# Antibody Fv design against ribosomal protein uS15

The target was small ribosomal subunit protein uS15 from Caulobacter vibrioides.

Target sequence: MSITLERKAALIAEHARSTGDTGSAEVQVAILSERIANLTEHFKTHKKDNHSRRGLLKLVSQRRRLLDHLKKSDAARYQSLIEKLGLRR

Starting Fv, with heavy and light chains each numbered sequentially: VH: QVQLVQSGAEVKKPGASVKVSCKASGYTFTHYLLTWVRQAPGQGLEWMGWINQEYNRTNYAQRLQGRVTMTTDTSTSTAYMELRSLRSDDTAVYYCARGARNEYYILTYALDPWGQGTLVTVSS VL: DIQMTQSPSSLSASVGDRVTITCRASQSISYYLNWYQQKPGKAPKLLISAASNLQSGVPSRFSGSGSGTDFTLTISSLQPDDFATYYCQQGYLVTRTFGQGTKLEIK

Computed backbone of the complex, before any changes:
């Protein structure tokens, strides 16, 4: 379950910390969150697709690791990001 | 309570500029995009652009590119929209609106709440 | 650019009627479609986000459905308070394109 190049560009544009930022925690978490959402919707109607289930778990773990790292290194950016994305703890 | 309160109505001549303010309260100003939308009399809603005030990044509607500037003052939680080289067809109610969020991860970019609107009249 | 086309442009209906308003996107926008109600002299009010998520305080007679390119707003039993103009809006790309609006009038 991939996102379109146009949608990815939109997520980058809105979450980039500076012009050309395609790799910050903010951008990566936004892209991961979109992919998680898409697989979650797929999962509601394709419950026996174990490949997609493993992919979802991988994405969730990847996002968790990025968020945990950001929280430790920059708590203010972490709070902003989880609020912006609706990922409140 | 989240509120967006806009500056008052303005009357301008063609060629002038207008700067509309939008003061936010009741939420962390830098954590949400602000969007500007206008509505000409009897017409529909027209998206003008948005600003990410945390990183000072903007995106403007193509037909307004070069004439519009969106800025913020984070110390007063206030957003500004300036439209230059005004024409009569810029007569409209100008709204600011906050990007709403669902509770998880989905960025629908819905707009909630909206400011009360600012009428800008451009007449010769 | 994504074009958002609403249908119909205007509609006359009676209290108690079931009303359906459609919104079509020029390309897929997945479920990133929002619906607004606007009454004369007032700012728009968000009704539905993400195609089908009813906002707090919005009566349950309002519902939304669809994904991809075709979306529907339905009012199951029209009330006097529902006479307004309705707008769809895509939040899929960097732009926030609105449909042209559907004016719902009392018959």
């Amino acid at each position: 379950m991939s996102i379109t190049l146009e949608r990815k560009a939109a997520l980058i544009a809105e979450h980039a910390r500076s012009t050309g930022d395609t790799g910050s925690a903010e951008v990566q978490v936004a892209i991961l969150s979109e992919r998680i959402a898409n697989l979650t919707e797929h999962f509601k109607t394709h419950k026996k697709d174990n490949h997609s289930r493993r992919g979802l778990l991988k994405l969730v773990s990847q996002r968790r690791r990025l968020l945990d790292h950001l929280k430790k290194s920059d708590a203010a950016r972490y709070q902003s990001l989880i609020e912006k994305l609706g990922l409140r703890r | 309570q989240v509120q967006l309160v806009q500056s008052g109505a303005e009357v301008k001549k063609p060629g002038a500029s207008v700067k509309v303010s939008c003061k936010a309260s009741g939420y962390t100003f830098t954590h949400y995009l602000l969007t500007w939308v206008r509505q000409a009399p009897g017409q529909g809603l027209e998206w003008m652009g948005w600003i990410n005030q945390e990183y000072n990044r903007t995106n403007y509607a193509q037909r307004l590119q070069g004439r519009v500037t969106m800025t913020t003052d984070t110390s007063t939680s206030t957003a500004y929209m300036e439209l230059r080289s005004l024409r009569s067809d810029d007569t409209a109610v100008y709204y600011c609106a906050r990007g709403a969020r669902n509770e998880y991860y989905i960025l629908t970019y819905a707009l909630d709440p909206w400011g009360q609107g600012t009428l800008v009249t451009v007449s010769s | 650019d994504i074009q958002m086309t609403q249908s119909p442009s205007s509609l006359s209906a009676s209290v108690g009627d079931r009303v359906t308003i459609t919104c079509r996107a020029s390309q897929s926008i997945s479920y990133y479609l929002n619906w607004y109600q606007q009454k004369p002299g007032k700012a728009p009010k968000l009704l539905i986000s993400a195609a089908s998520n009813l906002q707090s305080g919005v009566p349950s007679r309002f519902s939304g459905s669809g994904s991809g390119t075709d979306f529907t707003l339905t009012i199951s039993s029209l009330q006097p308070d529902d006479f307004a103009t309705y707008y769809c809006q895509q939040g899929y790309l960097v732009t926030r394109t609105f449909g042209q609006g559907t004016k719902l009038e009392i018959k």

All structures and outcomes described here were computational predictions, not experimental measurements.

## The heavy-chain loops near target E83

The first candidate carried heavy N102H, and its predicted effect on binding was neutral. In CDR-H3, asparagine had only grazed target G86, whereas histidine rested against target E83. Heavy R57 meanwhile lost its hydrogen bond to the target A13 backbone, possibly offsetting the gain. The starting design remained the reference.

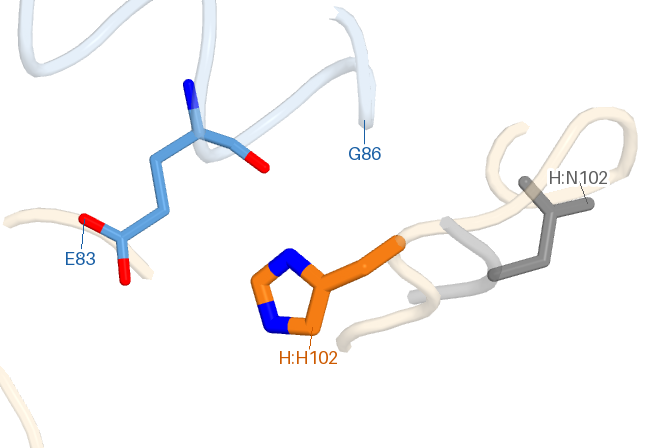
Heavy N102H near target E83 and G86, with the old side chain gray, the new one orange and target residues blue. In every panel, a dashed line is a polar contact in that particular model; the text counts only contacts that most of the models share.

Heavy R57P and R101V with light Q27M and L93Q rendered the binder less sticky in the prediction. The candidate could not be placed reliably on the target. The arginines had bonded to the backbone of target A13 and E83, and light Q27 and L93 had contacted target E6. Proline, valine and methionine side chains offer no comparable hydrogen bonds, a plausible cause of the decline.

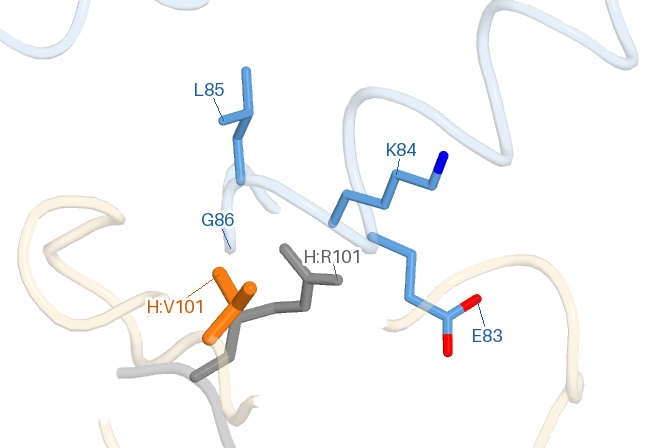
Heavy R101V near target E83, K84, L85 and G86.

The computed verdict on heavy T28R was essentially unchanged binding. Arginine turned a marginal CDR-H1 contact with target E83 into a salt bridge. An exposed ion pair may barely repay the cost of displacing water, and the replacement was not kept.

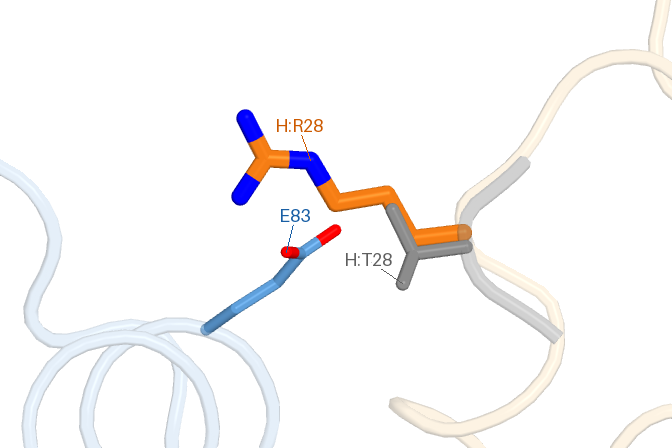
Heavy T28R beside target E83.

When heavy H31S, L33A, N52D and R101P were introduced, predicted binding stayed about the same. Serine preserved the hydrogen bond to target E83, while alanine gave up packing on target E14 and proline lost the arginine's contacts. Aspartate traded a bond to the target E14 backbone for a salt bridge with target K84. Gains and losses may have balanced, and the reference stood.

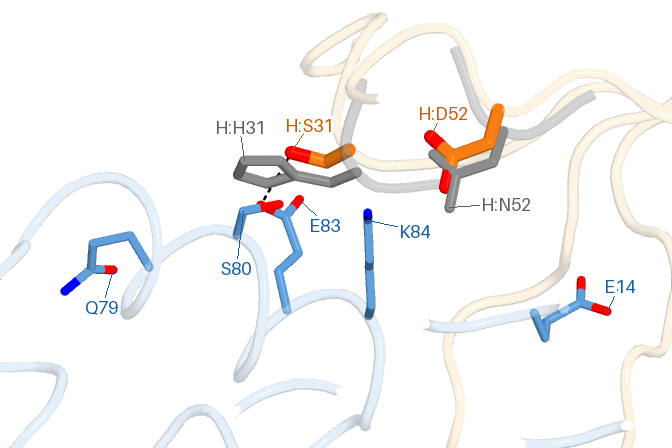
Heavy H31S and N52D near target E14, S80, E83 and K84.

## CDR-H2, CDR-H3 and CDR-L3

The candidate with heavy E54R, Y55N and Y104F and light V94A lost predicted affinity. Its binding geometry was uncertain. In the reference, heavy E54 paired with target K84, and heavy Y55 lay against target R17 and bonded to E26. Placing arginine opposite a lysine was a likely liability, though it was not tested alone.

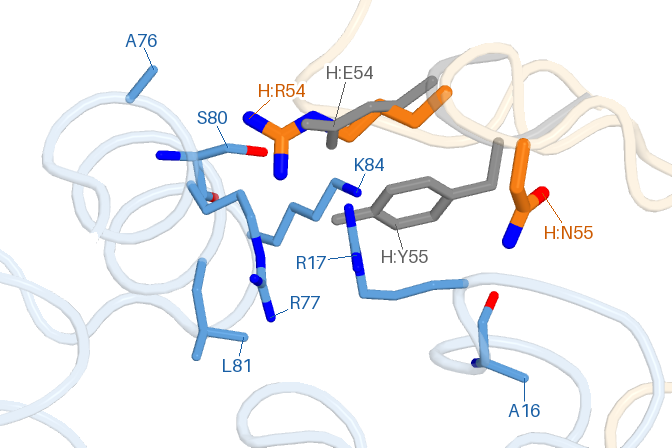
Heavy Y55N and E54R, laid onto the earlier design's pose, near target A16, R17, S80 and K84.

Heavy Y55E, R57N, Y104A and L107P together had an unfavorable predicted effect. No dependable complex emerged. Glutamate put an acid where tyrosine had bonded to acidic target E26. Proline replaced a leucine that packed on target L85 and may also have distorted CDR-H3.

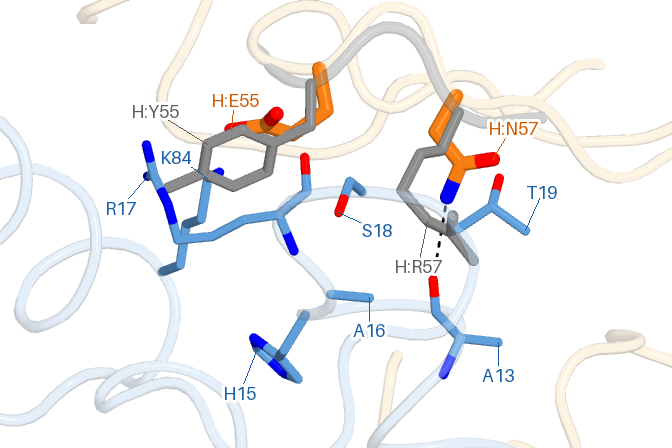
Heavy Y55E and R57N near target A13, A16, R17 and S18.

Heavy L33V, Y105D and L107Y with light Y92K made the modelled binder far less sticky. Its position on the target was unresolved. The original heavy residues had packed on target E14, A37 and L85, respectively, and light Y92 had engaged target T4 and R7. Lysine near R7 could have been repulsive, and aspartate was a poor chemical match for A37.

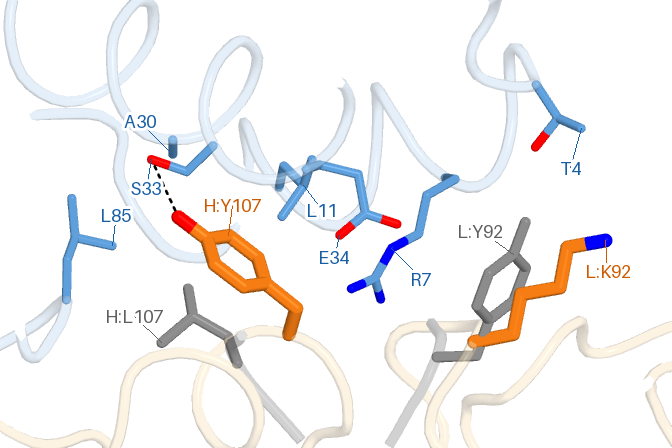
Heavy L107Y and light Y92K near target T4, R7, L11, A30 and L85.

For heavy T30D and Y105L with light G91D and L93E, the predicted verdict was reduced binding. The model settled on no clear arrangement. Light G91 had bonded to target R7 through its backbone, where an added side chain might cause crowding. Glutamate at light 93 would have faced the like charge of target E6.

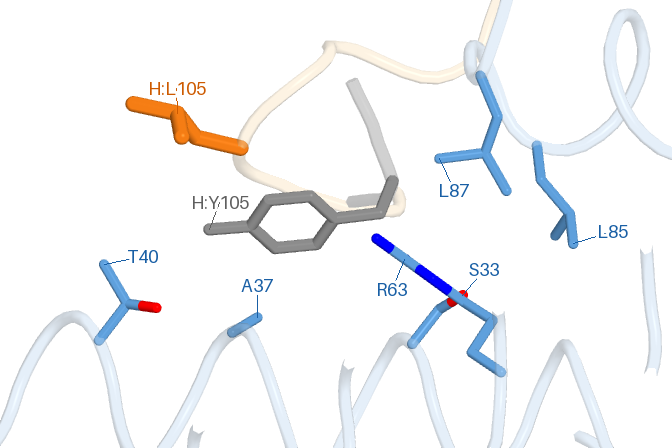
Heavy Y105L, laid onto the earlier design's pose, near target S33, A37, R63, L85 and L87.

With heavy Y55E, R101E and Y105L and light L93R introduced, predicted binding weakened sharply. Again there was no trustworthy structure. The new glutamates replaced residues that had contacted acidic target E26 and E83, suggesting charge repulsion. None of the replacements tried so far was carried forward.

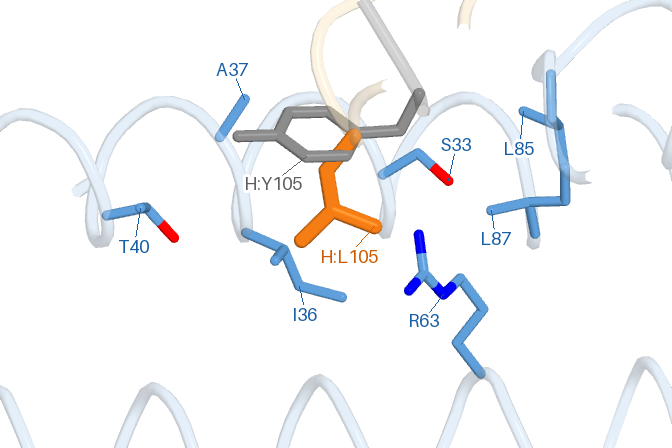
Heavy Y105L near target S33, A37, R63, L85 and L87.

## CDR-H3 and the light chain around target R7

The candidate with heavy G99K and L107F gained a great deal of predicted affinity. Lysine reached target E14, which offered a complementary charge, where glycine had made no stable contact. Leucine had packed only on target L85, but phenylalanine also met L11, H15 and A30, and its backbone bonded to target R7. The ring appeared to fill a largely nonpolar pocket.

Nearby, heavy R101 formed a salt bridge with target E83 and bonded to the R88 backbone, and heavy N102 bonded to the target K84 backbone. Neither replacement could be credited alone, and both entered the new reference.

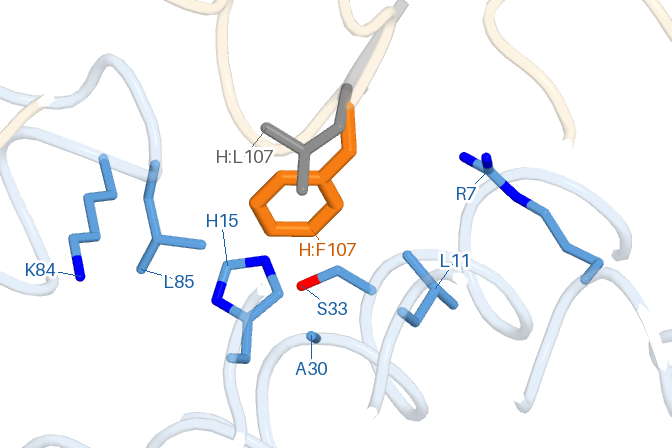
Heavy L107F among target R7, L11, H15, A30 and L85.

Light G91E with L93I had an unfavorable computed effect. The backbone bond from light 91 to target R7 and the packing of light 93 on target E6 both persisted, so local contacts did not explain the result. Farther away, heavy R101 lost its links to target E83 and R88 and sat close to the positive charge of R88, which may have contributed.

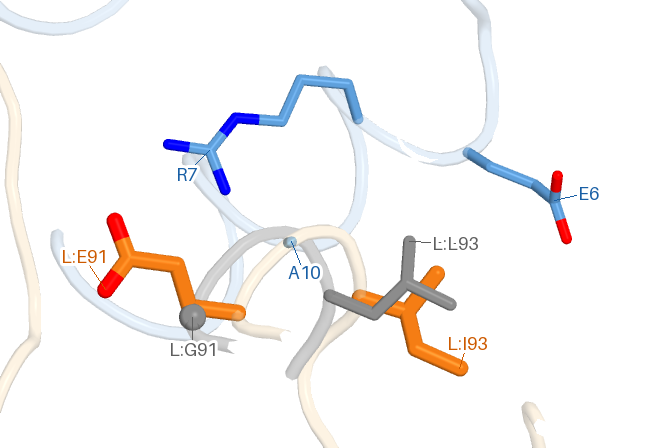
Light L93I and G91E near target E6, R7 and A10.

Heavy Y32W, N59L, Y105E and I106Y left the binder less sticky in the model. In the current reference, heavy Y105 packed on target S33, R63, L85 and L87 and shared a backbone hydrogen bond with L85, whereas glutamate only skimmed the surface. Tryptophan lost the tyrosine's hydrogen bond to target E83, and leucine made no lasting contact. New bonds from heavy Y106 to target E41 and K44 apparently did not compensate.

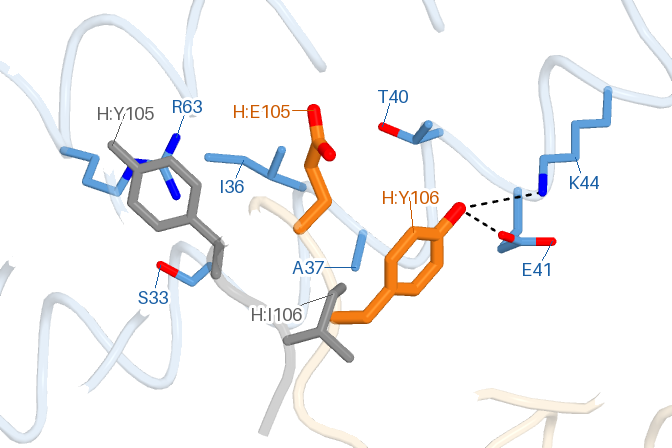
Heavy Y105E and I106Y near target S33, A37, E41, K44 and R63.

The predicted verdict on heavy N102E was little change in binding, and it was not adopted. Glutamate gave up the asparagine's bond to the target K84 backbone and made only glancing contacts. Together with the earlier histidine result, this suggested a tolerant position.

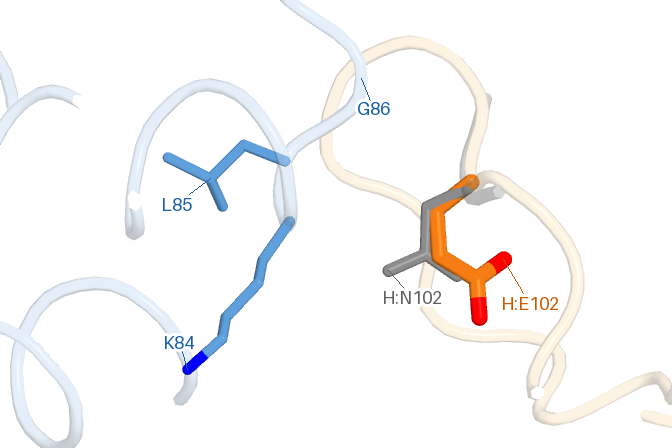
Heavy N102E near target K84, L85 and G86.

When heavy L33R, Y55L and F107V and light Y92L were introduced, modelled binding weakened greatly. Valine kept the backbone bond to target R7 but packed only on L11, presumably underfilling the pocket. The leucines lost the tyrosines' hydrogen bonds to target E26 and T4. Arginine gained a salt bridge with target E14 but also approached positively charged K84.

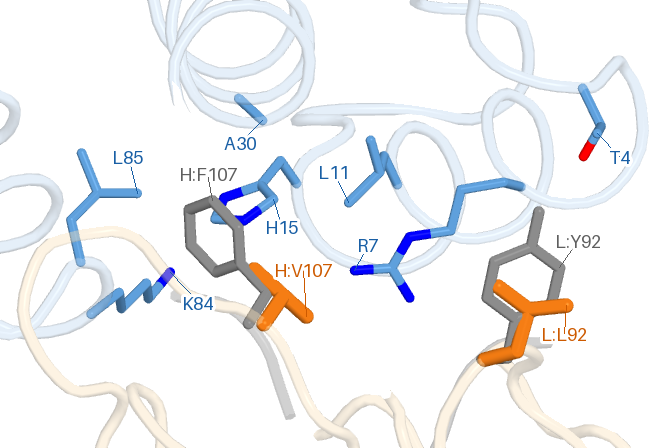
Heavy F107V and light Y92L near target T4, R7, L11, H15, A30 and L85.

The candidate with heavy R101E and F107L lost predicted affinity. Glutamate turned the salt bridge with target E83 into a like-charge encounter. Leucine packed on target E34 and L85 but no longer on L11, H15 or A30. Either change could have accounted for the decline, and the reference was retained.

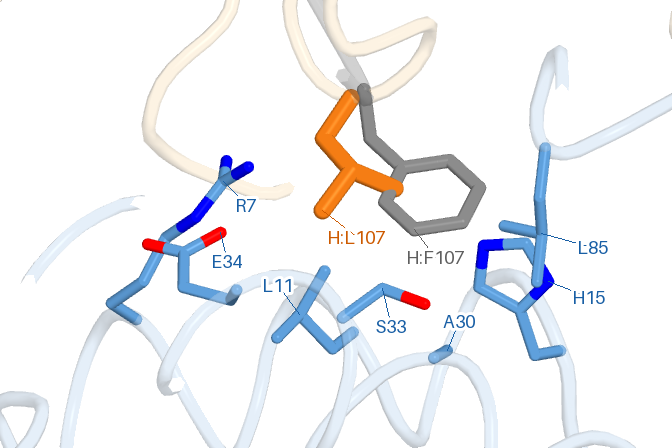
Heavy F107L among target R7, L11, H15, A30, E34 and L85.

## The loops surrounding target E14

Heavy N52D, this time alone, had a favorable predicted effect and gave the next reference. Aspartate lost the asparagine's bond to the target E14 backbone and only brushed E14 and A16, so its own contacts did not explain the gain. Heavy W50 acquired a hydrogen bond to target E14 and heavy F107 added packing on target S33, suggesting a subtle resettling of the interface.

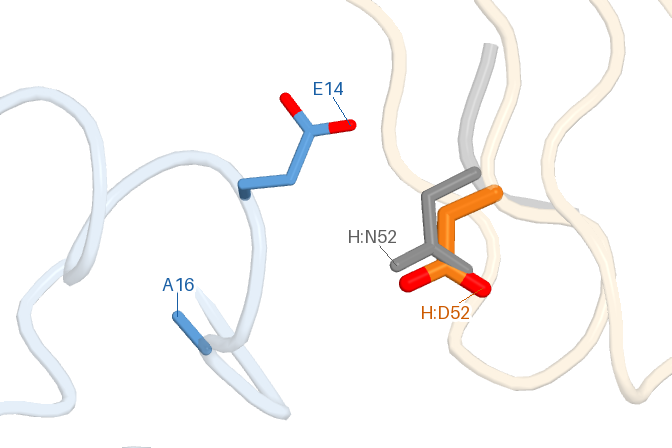
Heavy N52D near target E14 and A16.

Heavy T28R, H31L and Y55K with light Y32H rendered the modelled binder less sticky. Leucine lost the histidine's hydrogen bond to target E83, and arginine formed no salt bridge there this time. Lysine lost the tyrosine's bond to target E26 and lay near the like charge of K84. Light H32 bonded to both target R7 and E34, so the heavy-chain changes seemed the likelier cause.

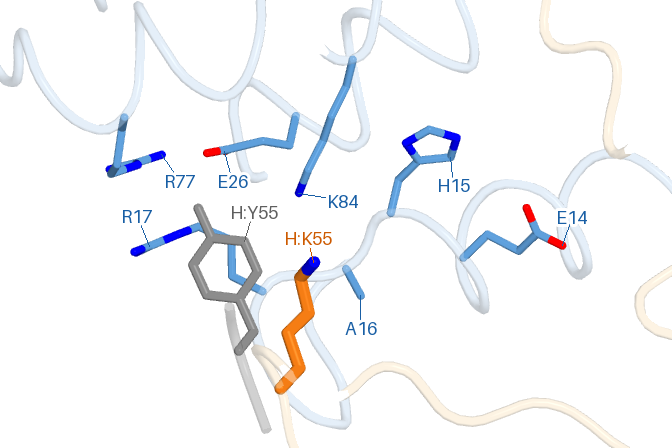
Heavy Y55K near target A16, R17, E26 and K84.

The computed verdict on heavy L33T and Y109F with light Y31R and V94A was improved binding. Phenylalanine gave up the tyrosine's hydrogen bond to target H15 but packed on R7 as well as E14. Threonine lost contact with target E14, alanine still packed on target A10, and arginine lay loosely near target A37, N38 and E41. The heavy W50 bond to E14 disappeared. The contacts offered no clear explanation, and all four replacements were kept as a group.

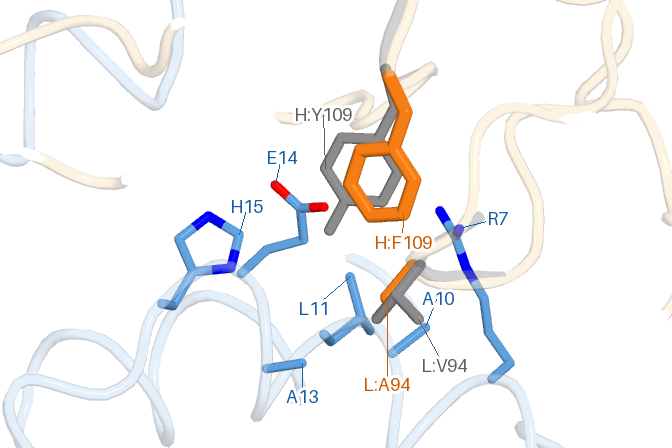
Heavy Y109F and light V94A near target R7, A10, E14 and H15.

## The interface as a whole

This last candidate was the best overall, with a confidently modelled interface and far better predicted binding than the starting design. It carried heavy L33T, N52D, G99K, L107F and Y109F and light Y31R and V94A.

Final sequence: VH: QVQLVQSGAEVKKPGASVKVSCKASGYTFTHYTLTWVRQAPGQGLEWMGWIDQEYNRTNYAQRLQGRVTMTTDTSTSTAYMELRSLRSDDTAVYYCARKARNEYYIFTFALDPWGQGTLVTVSS VL: DIQMTQSPSSLSASVGDRVTITCRASQSISRYLNWYQQKPGKAPKLLISAASNLQSGVPSRFSGSGSGTDFTLTISSLQPDDFATYYCQQGYLATRTFGQGTKLEIK

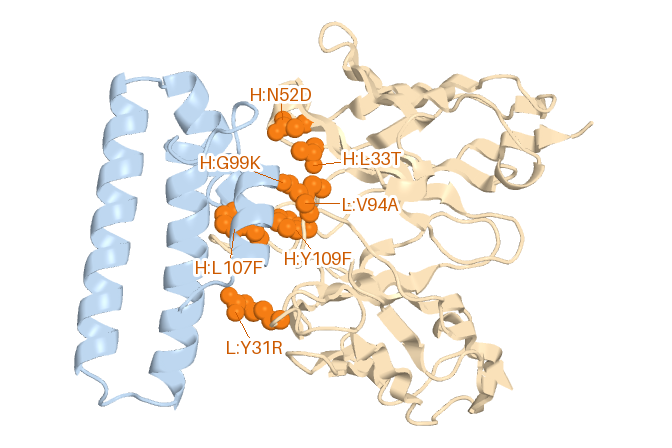
The final complex, with the target pale blue, the binder pale orange and side chains differing from the start as orange spheres.

The predictions favored aromatic packing from CDR-H3, with phenylalanine at heavy 107 against target L11, H15, A30, S33 and L85, and tyrosine at heavy 105 against target S33, R63, L85 and L87. They also favored complementary charges: heavy K99 and light R96 with target E14, and heavy E54 with target K84. Aspartate at heavy 52 was the only individually demonstrated gain in the model.

Around this core, the preferred design used side chains that could both pack and hydrogen-bond. Heavy H31 and Y32 met target E83, heavy Y55 met E26, light Y32 met E34, and light Y92 met T4. Target R7 was held by the backbones of heavy 107 and light 91 and 92.

The predictions argued against smaller side chains at heavy 107, loss of tyrosine at heavy 55 or 105 or light 92, and like charges facing target E83 or K84. Tyrosine at heavy 107 also appeared only in a much weaker candidate. These cautions all came from combined replacements, so they remained inferences. Single changes at heavy 28 and 102 made little predicted difference, even when they added a contact.